# Designing a minibinder against a putative transcriptional regulator

The target is a putative transcriptional regulator, or possibly one domain of it.

Target sequence: MPAPTASKSIDKQALTPLELEIMQVLWSAGPSTASEVVPQLAGNLAYNTVQTMLQVLLRKGRVKRVAEGRAYRYRATVTRERAAGSAISDLVKRMFGGSAEAMLLAMVDAGQVGAEDLQRARKALQAAEKSAEAAAKEARG

Starting binder sequence: MKKKNKDSSLSEKVRSLAKLLLRFFVKMAKEGIFIDEMLEFAYYASVFYPDDKDFQEGYEYFKKVKEENKKKKKQ

Predicted starting complex, target first:
Amino acid sequence: MPAPTASKSIDKQALTPLELEIMQVLWSAGPSTASEVVPQLAGNLAYNTVQTMLQVLLRKGRVKRVAEGRAYRYRATVTRERAAGSAISDLVKRMFGGSAEAMLLAMVDAGQVGAEDLQRARKALQAAEKSAEAAAKEARG
Amino acid sequence: MKKKNKDSSLSEKVRSLAKLLLRFFVKMAKEGIFIDEMLEFAYYASVFYPDDKDFQEGYEYFKKVKEENKKKKKQ
């Protein structure tokens, strides 16, 4: 799977494709141990590889963990929906100088959005911006 | 599963926005700007919504656009 090659990643701790796959498991299955994550991945990754990746995600603030016997149970710090919204919001800021309104107007001018779609897109952008703020707060806390 | 209306509603709003952005970005690709950002977007959309063929086709499209732009900058 090709890695994202954007010339300027706004997310200082951008997730690799493998890290994102692990996050998708946590979002879908909920809090999980490394042993529980392994069978859920598309590739046949070794347990030690998954455990290493979970430690990387922990350092990036994308997961938290609690001890559970001799293992750790990991959970995502933000929802999938907030992460997706955050990624889209950051992209819009880079491309349109932080003006979601300018983006929406350009889409209307290009015939891609009608008046009803504009209102829904505005709400989705507002939700995405709130998700980015919440994700930053949860990653710090 | 029905109890997750808030998360499901947000996910569908984000998917709808992403589809509109994808169509808009395909038109922008002819201008040759923001290629890296549009590829990043298409990749994320394809990962967040892996069952959506529009996003999969969009990702393949922007990979080709990036390769073509790379050839033009090889001087």

All structures and changes in binding described here are predicted, not measured.

## F24Y, E40S and F48I

The complex with the F24Y/E40S/F48I mutant is predicted to be weaker than with the starting design, our first template. In that template, binder Phe24 lies against target Phe96, Ala106, Met107, Ala110 and Gln112, and binder Glu40 forms a salt bridge with target Arg94. Binder Phe48 covers a patch around target Leu20 and Trp27. The mutant cannot be placed reliably, so we cannot tell whether the added hydroxyl, the removed charge or the smaller side chain is responsible.

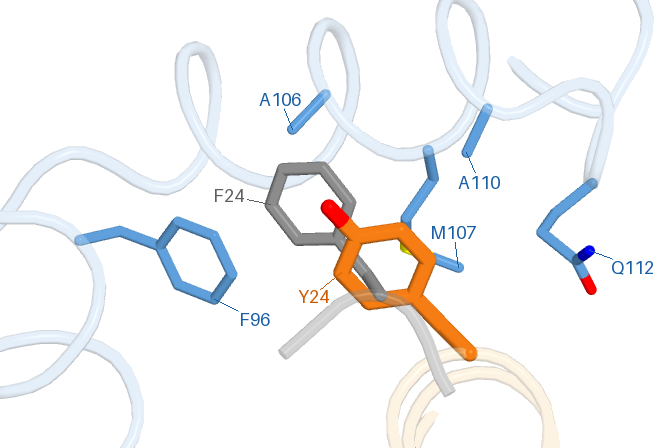
F24Y beside target Phe96, Met107 and Ala110, with the old side chain gray, the new one orange and target residues blue. Only one of the repeated predictions is pictured each time, with dashes for its possible hydrogen bonds; only those that persist from model to model count as bonds in the text.

## F34H, Y44Q and F48I

The binder next takes F34H, Y44Q and F48I, and a large enhancement of predicted binding follows. Binder His34 keeps the contact with target Met95, while Gln44 adds target Leu20 to the existing contact with Ala87. Binder Ile48 gives up target Trp27, retains Leu20, Arg80, Ala83 and Ala84, and gains a backbone hydrogen bond to Arg80.

Elsewhere, binder Leu17 and Leu21 reach target Ile88 and binder Phe41 reaches target Ala87, although binder Phe24 loses target Phe96. Perhaps shedding two bulky rings from the binder's second helix lets it settle closer, but no single substitution can be credited. This mutant becomes the template.

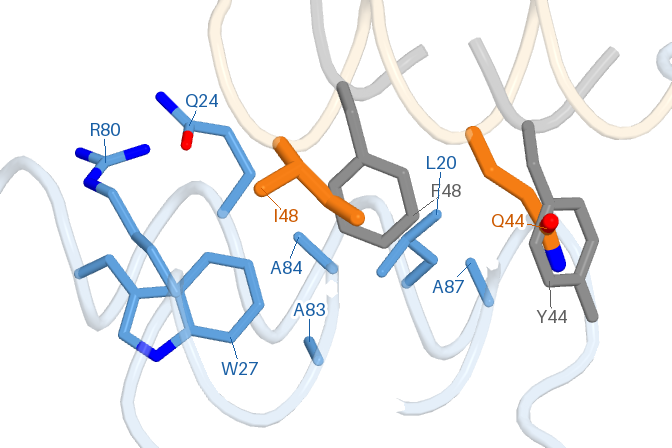
F48I and Y44Q with target Leu20, Trp27, Arg80, Ala84 and Ala87.

## L17M and Y49W

In our screen, L17M with Y49W is predicted to weaken binding. Leu17, on the binder's first helix, meets target Ile88, Ala121 and Leu125, and methionine loses the last of these. In the binder loop, Trp49 simply keeps tyrosine's contact with target Ala84. Branched leucine may fill its hydrophobic site better, though the two substitutions are not separated. The template stays.

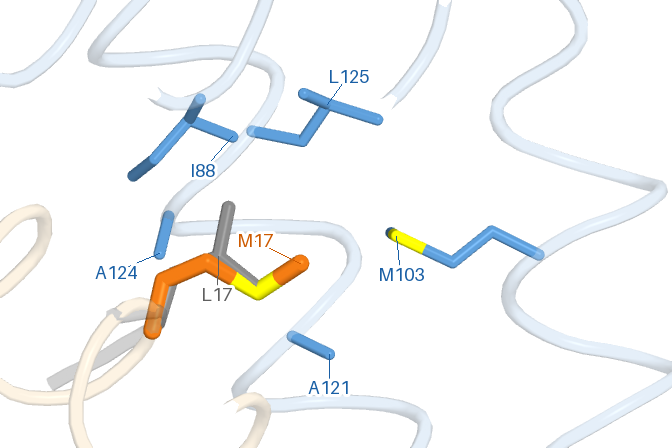
L17M with target Ile88, Ala121 and Leu125.

## L10F, V14A and Y43Q

The L10F/V14A/Y43Q mutant is modelled as binding less tightly than the template. Binder Phe10 meets target Glu81, where leucine only grazed Ala127, Ala128 and Ser131. Binder Ala14 also touches Glu81, but loses valine's contact with target Ala84. Binder Gln43 stays against target Pro17 without tyrosine's hydrogen bond to Glu21, and binder Val47 loses target Gln24. Reduced packing at both helices could explain the result, and nothing is carried forward.

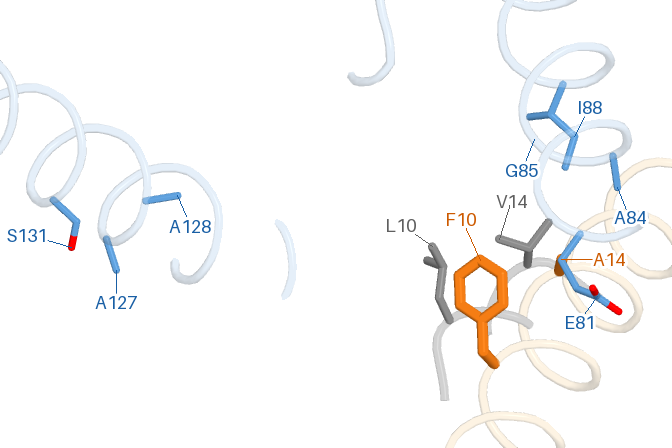
V14A and L10F with target Glu81, Ala84, Ala127 and Ala128.

## L17D, E40D and P50L

With L17D, E40D and P50L, predicted binding suffers a large impairment. No dependable pose emerges, so we have only the old contacts to go on. Binder Asp17 would bring a carboxylate among target Ile88, Ala121 and Leu125, probably at a high cost in lost hydration. E40D shortens the partner of target Arg94, and P50L replaces a rigid loop residue lying against target Gln24. We keep the template.

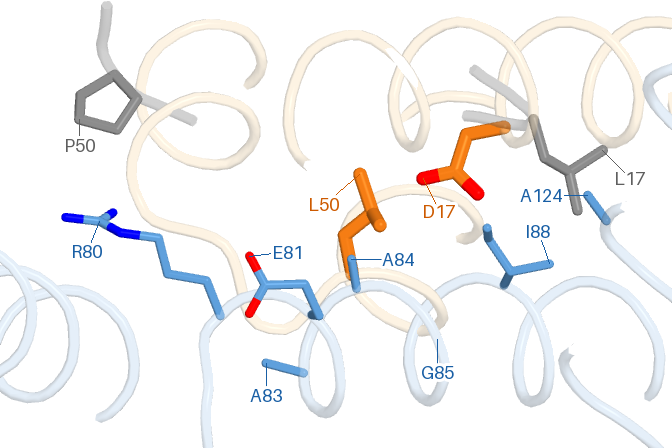
L17D and P50L, with the mutant laid onto the earlier design's pose and target Arg80, Ala84, Ile88 and Ala124 drawn.

## F24Q

F24Q alone is predicted to weaken binding. The binder's phenylalanine rests on target Ala106, Met107, Ala110 and Gln112, whereas glutamine only brushes the first three. Binder Met28 also loses target Met95. Here the effect belongs to one substitution, and a flexible amide seems a poor replacement for a broad nonpolar ring. Phe24 stays.

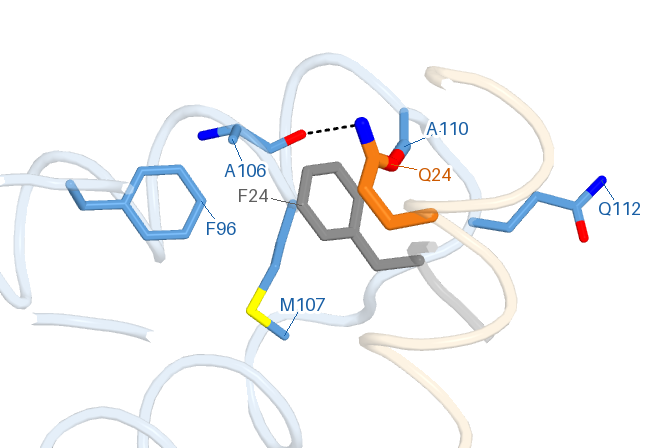
F24Q with target Ala106, Met107, Ala110 and Gln112.

## R23H, E40W and I48Q

The complex with the R23H/E40W/I48Q mutant is expected to be far weaker than with the template, and its geometry is uncertain. Binder Arg23 has no consistent target contact to lose. However, E40W removes the charge that pairs with target Arg94, and I48Q brings a polar group to the patch around target Leu20, Ala83 and Ala84. Either could be costly, and all three are dropped.

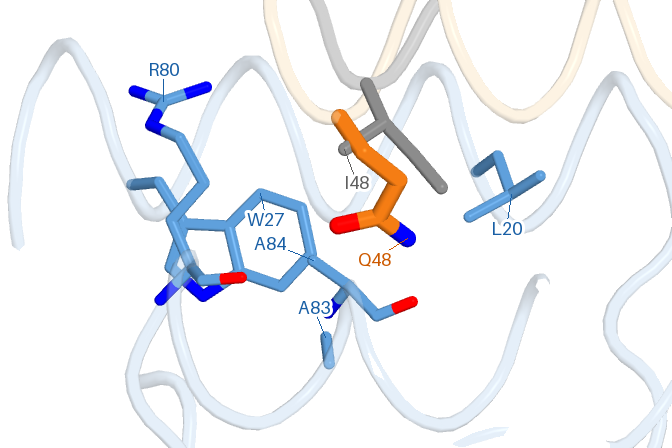
I48Q with target Leu20, Trp27, Arg80, Ala83 and Ala84.

## K27N, E37D and Y59W

Introducing K27N, E37D and Y59W has essentially no net effect on predicted binding. Binder Asn27 barely reaches target Gln112, which lysine lay against. Binder Asp37 keeps target Met95 and turns a packing contact with Arg94 into a salt bridge. Position 59, on the binder's third helix, stays clear of the target. A small gain and loss may cancel, or neither may matter. The template is unchanged.

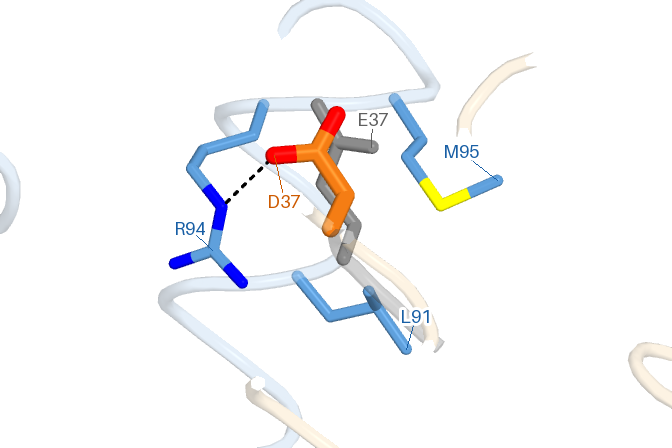
E37D with target Leu91, Arg94 and Met95.

## R23K and Y43F

R23K with Y43F is predicted to leave binding about the same. Binder Lys23 merely skims target Gln112. Binder Phe43 keeps the ring against target Pro17 but lacks the hydroxyl that bonded to Glu21. That hydrogen bond therefore looks dispensable, perhaps because water serves as well. Neither substitution is adopted.

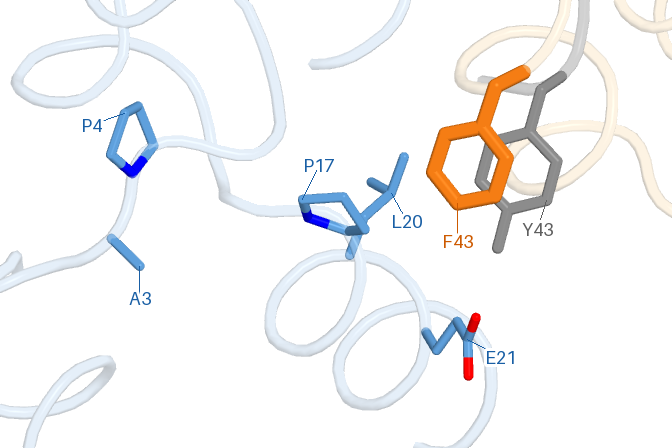
Y43F with target Pro17, Leu20 and Glu21.

## L39A and F41L

The L39A/F41L mutant is computed to bind less tightly than the template. Binder position 39 has no regular target contact in either form. Binder Phe41 spans target Ala87, Ile88 and Leu91, and leucine loses Ile88. The surroundings shift too: binder Ile48 trades target Leu20 for Trp27, and binder Leu20 gains target Val113. The missing ring is the likelier cause, although L39A might affect the binder's own fold. Both are discarded.

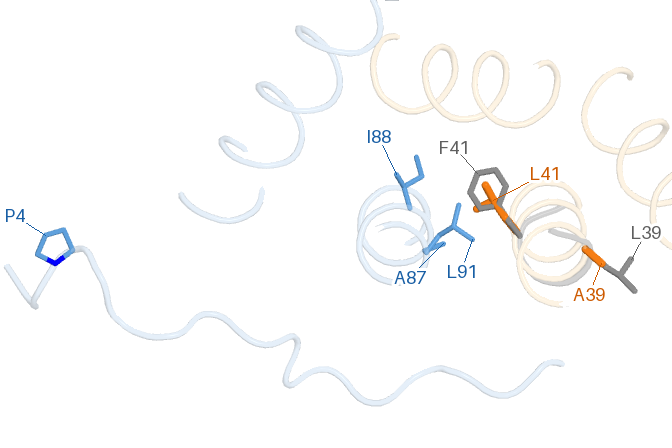
F41L and L39A with target Ala87, Ile88 and Leu91.

## K13M and I48L

When the binder takes K13M and I48L, the predicted result is a large impairment. Binder Met13 adds target Lys123 to lysine's contact with Ala124. Binder Leu48 keeps the backbone hydrogen bond to target Arg80 but meets Trp27 instead of Leu20, and binder Phe41 loses target Ala87. Moving the side-chain branch may unsettle the second helix, though these modest changes hardly explain so large a drop. The template stands.

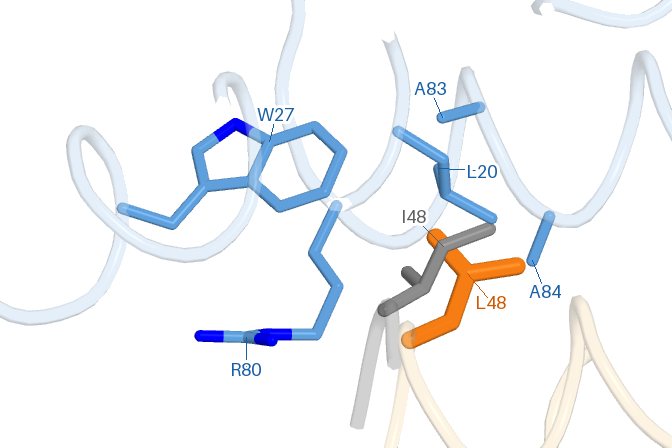
I48L with target Leu20, Trp27, Arg80, Ala83 and Ala84.

## K13M and V14L

Our screen predicts that K13M with V14L strengthens binding. Binder Met13 again touches target Lys123 and Ala124. Where binder Val14 met only target Ala84, leucine also reaches Glu81, Gly85 and Ala128, plausibly filling room left by small target side chains. Since K13M occurs in both this mutant and the previous one, the contrast points to position 14 or 48, without showing what methionine contributes itself. Both substitutions enter the template.

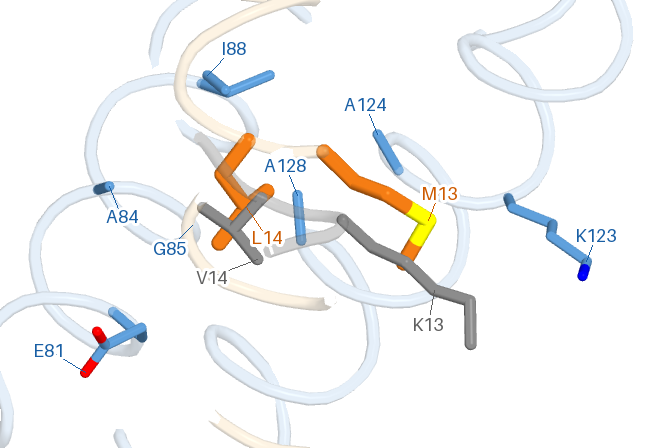
V14L and K13M with target Glu81, Ala84, Gly85, Lys123, Ala124 and Ala128.

## F24V and Q44Y

The F24V/Q44Y complex is predicted to be much less tight than the template's. Binder Val24 holds target Met107 and Ala110 but falls short of Ala106 and Gln112. The restored binder Tyr44 adds target Pro17 and a hydrogen bond to the backbone of Leu15.

Despite some gains along the first helix, binder Leu21, Met28 and Phe41 lose target Ile88, Met95 and Ala87, respectively. Valine is probably too small, and tyrosine may hold the second helix away from the target. Neither is kept.

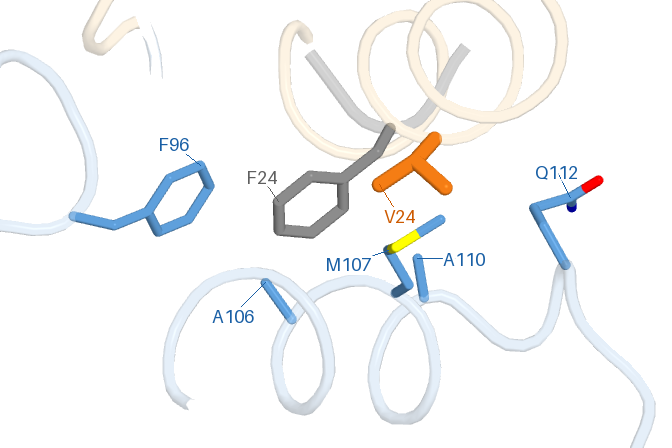
F24V with target Ala106, Met107, Ala110 and Gln112.

## R23Y, E37G and E40D

A large impairment of predicted binding follows R23Y, E37G and E40D. Binder position 23 still only grazes target Gln112, and binder Asp40 preserves the salt bridge to target Arg94. Binder Gly37, however, lacks the side chain that lay along target Arg94 and Met95, and binder Met28 loses Met95 too. Glycine also tends to destabilize helices, making it the leading suspect. We retain the template.

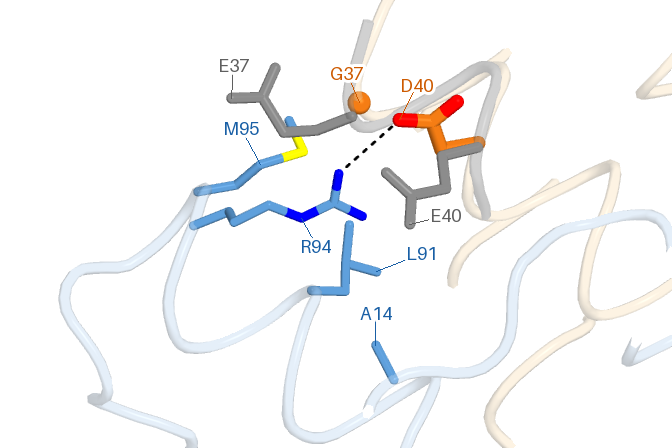
E37G and E40D with target Leu91, Arg94 and Met95.

## A45M

A45M on its own is predicted to strengthen binding. Ala45, on the binder's second helix, has no lasting target contact, whereas methionine reaches target Ala84. Binder Leu14 loses target Gly85 and binder Leu21 loses target Ile88, but covering the small nonpolar Ala84 with a long, adaptable side chain apparently outweighs this. Met45 joins the template.

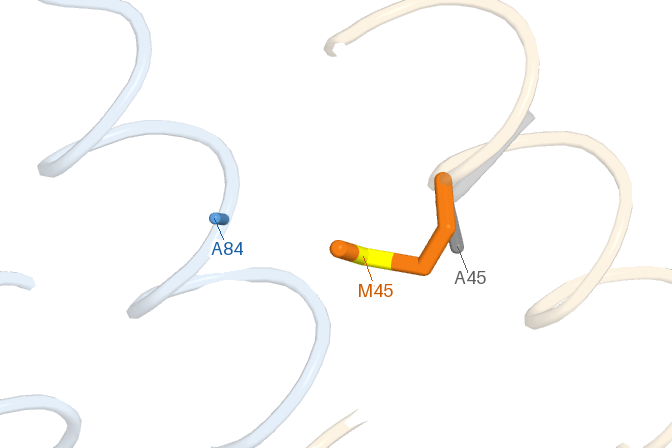
A45M with target Ala84.

## L10F, E37N and Y49F

The L10F/E37N/Y49F mutant is expected to bind less tightly than the template. Binder Phe10 adds target Ala127 and Ser131 to the contact with Glu81, and binder Phe49 keeps target Arg80 and Ala84. Binder Asn37 retains target Met95 but loses Arg94. Since aspartate was tolerated here in an earlier mutant, the negative charge may matter, though the other substitutions could contribute. The template stays.

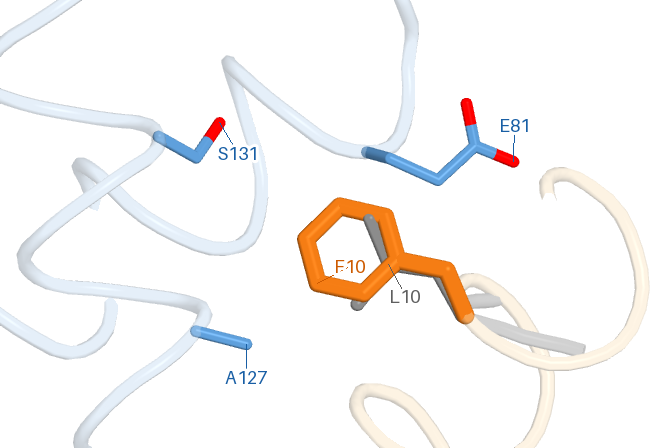
L10F with target Glu81, Ala127 and Ser131.

## The final design

The best design carries K13M, V14L, F34H, Y44Q, A45M and F48I. It is predicted to bind far better than the starting design, with a confidently modelled interface.

Final binder sequence: MKKKNKDSSLSEMLRSLAKLLLRFFVKMAKEGIHIDEMLEFAYQMSVIYPDDKDFQEGYEYFKKVKEENKKKKKQ

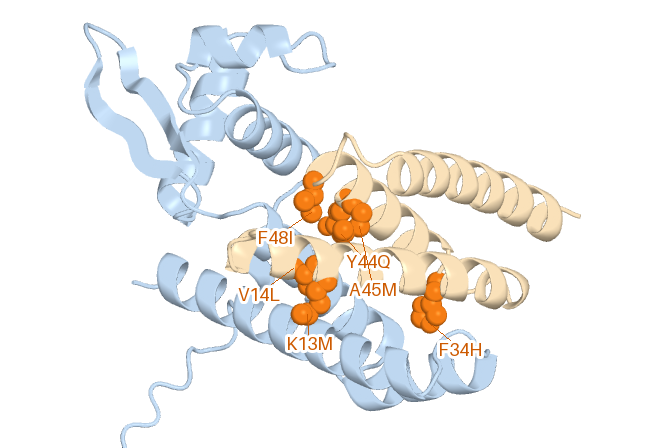
The whole final complex, with the target pale blue, the binder pale orange and side chains that differ from the start as orange spheres.

## What this target wants

The predictions favor two binder helices presenting well-fitted hydrophobic side chains. On the first, they favor Leu14 near target Ala84 and Ala128, Leu17 against Ile88 and Leu125, and Phe24 over Ala106, Met107 and Ala110. Binder Met13, Leu21, Phe25 and Met28 extend this surface.

On the second helix, they favor Phe41 across target Ala87, Ile88 and Leu91, glutamine at 44, methionine at 45 reaching Ala84, and isoleucine at 48 against Leu20 and Ala83. Acidic residues at binder positions 37 and 40 suit target Arg94, while the hydroxyl of binder Tyr43 appears optional.

The predictions argue against polar or charged groups at binder positions 17 and 48, smaller side chains at 24 and 41, and glycine at 37. Even swapping isoleucine for leucine at 48 looks risky. Only the preferences for Phe24 and Met45 rest on single substitutions, and the others are inferred from combinations.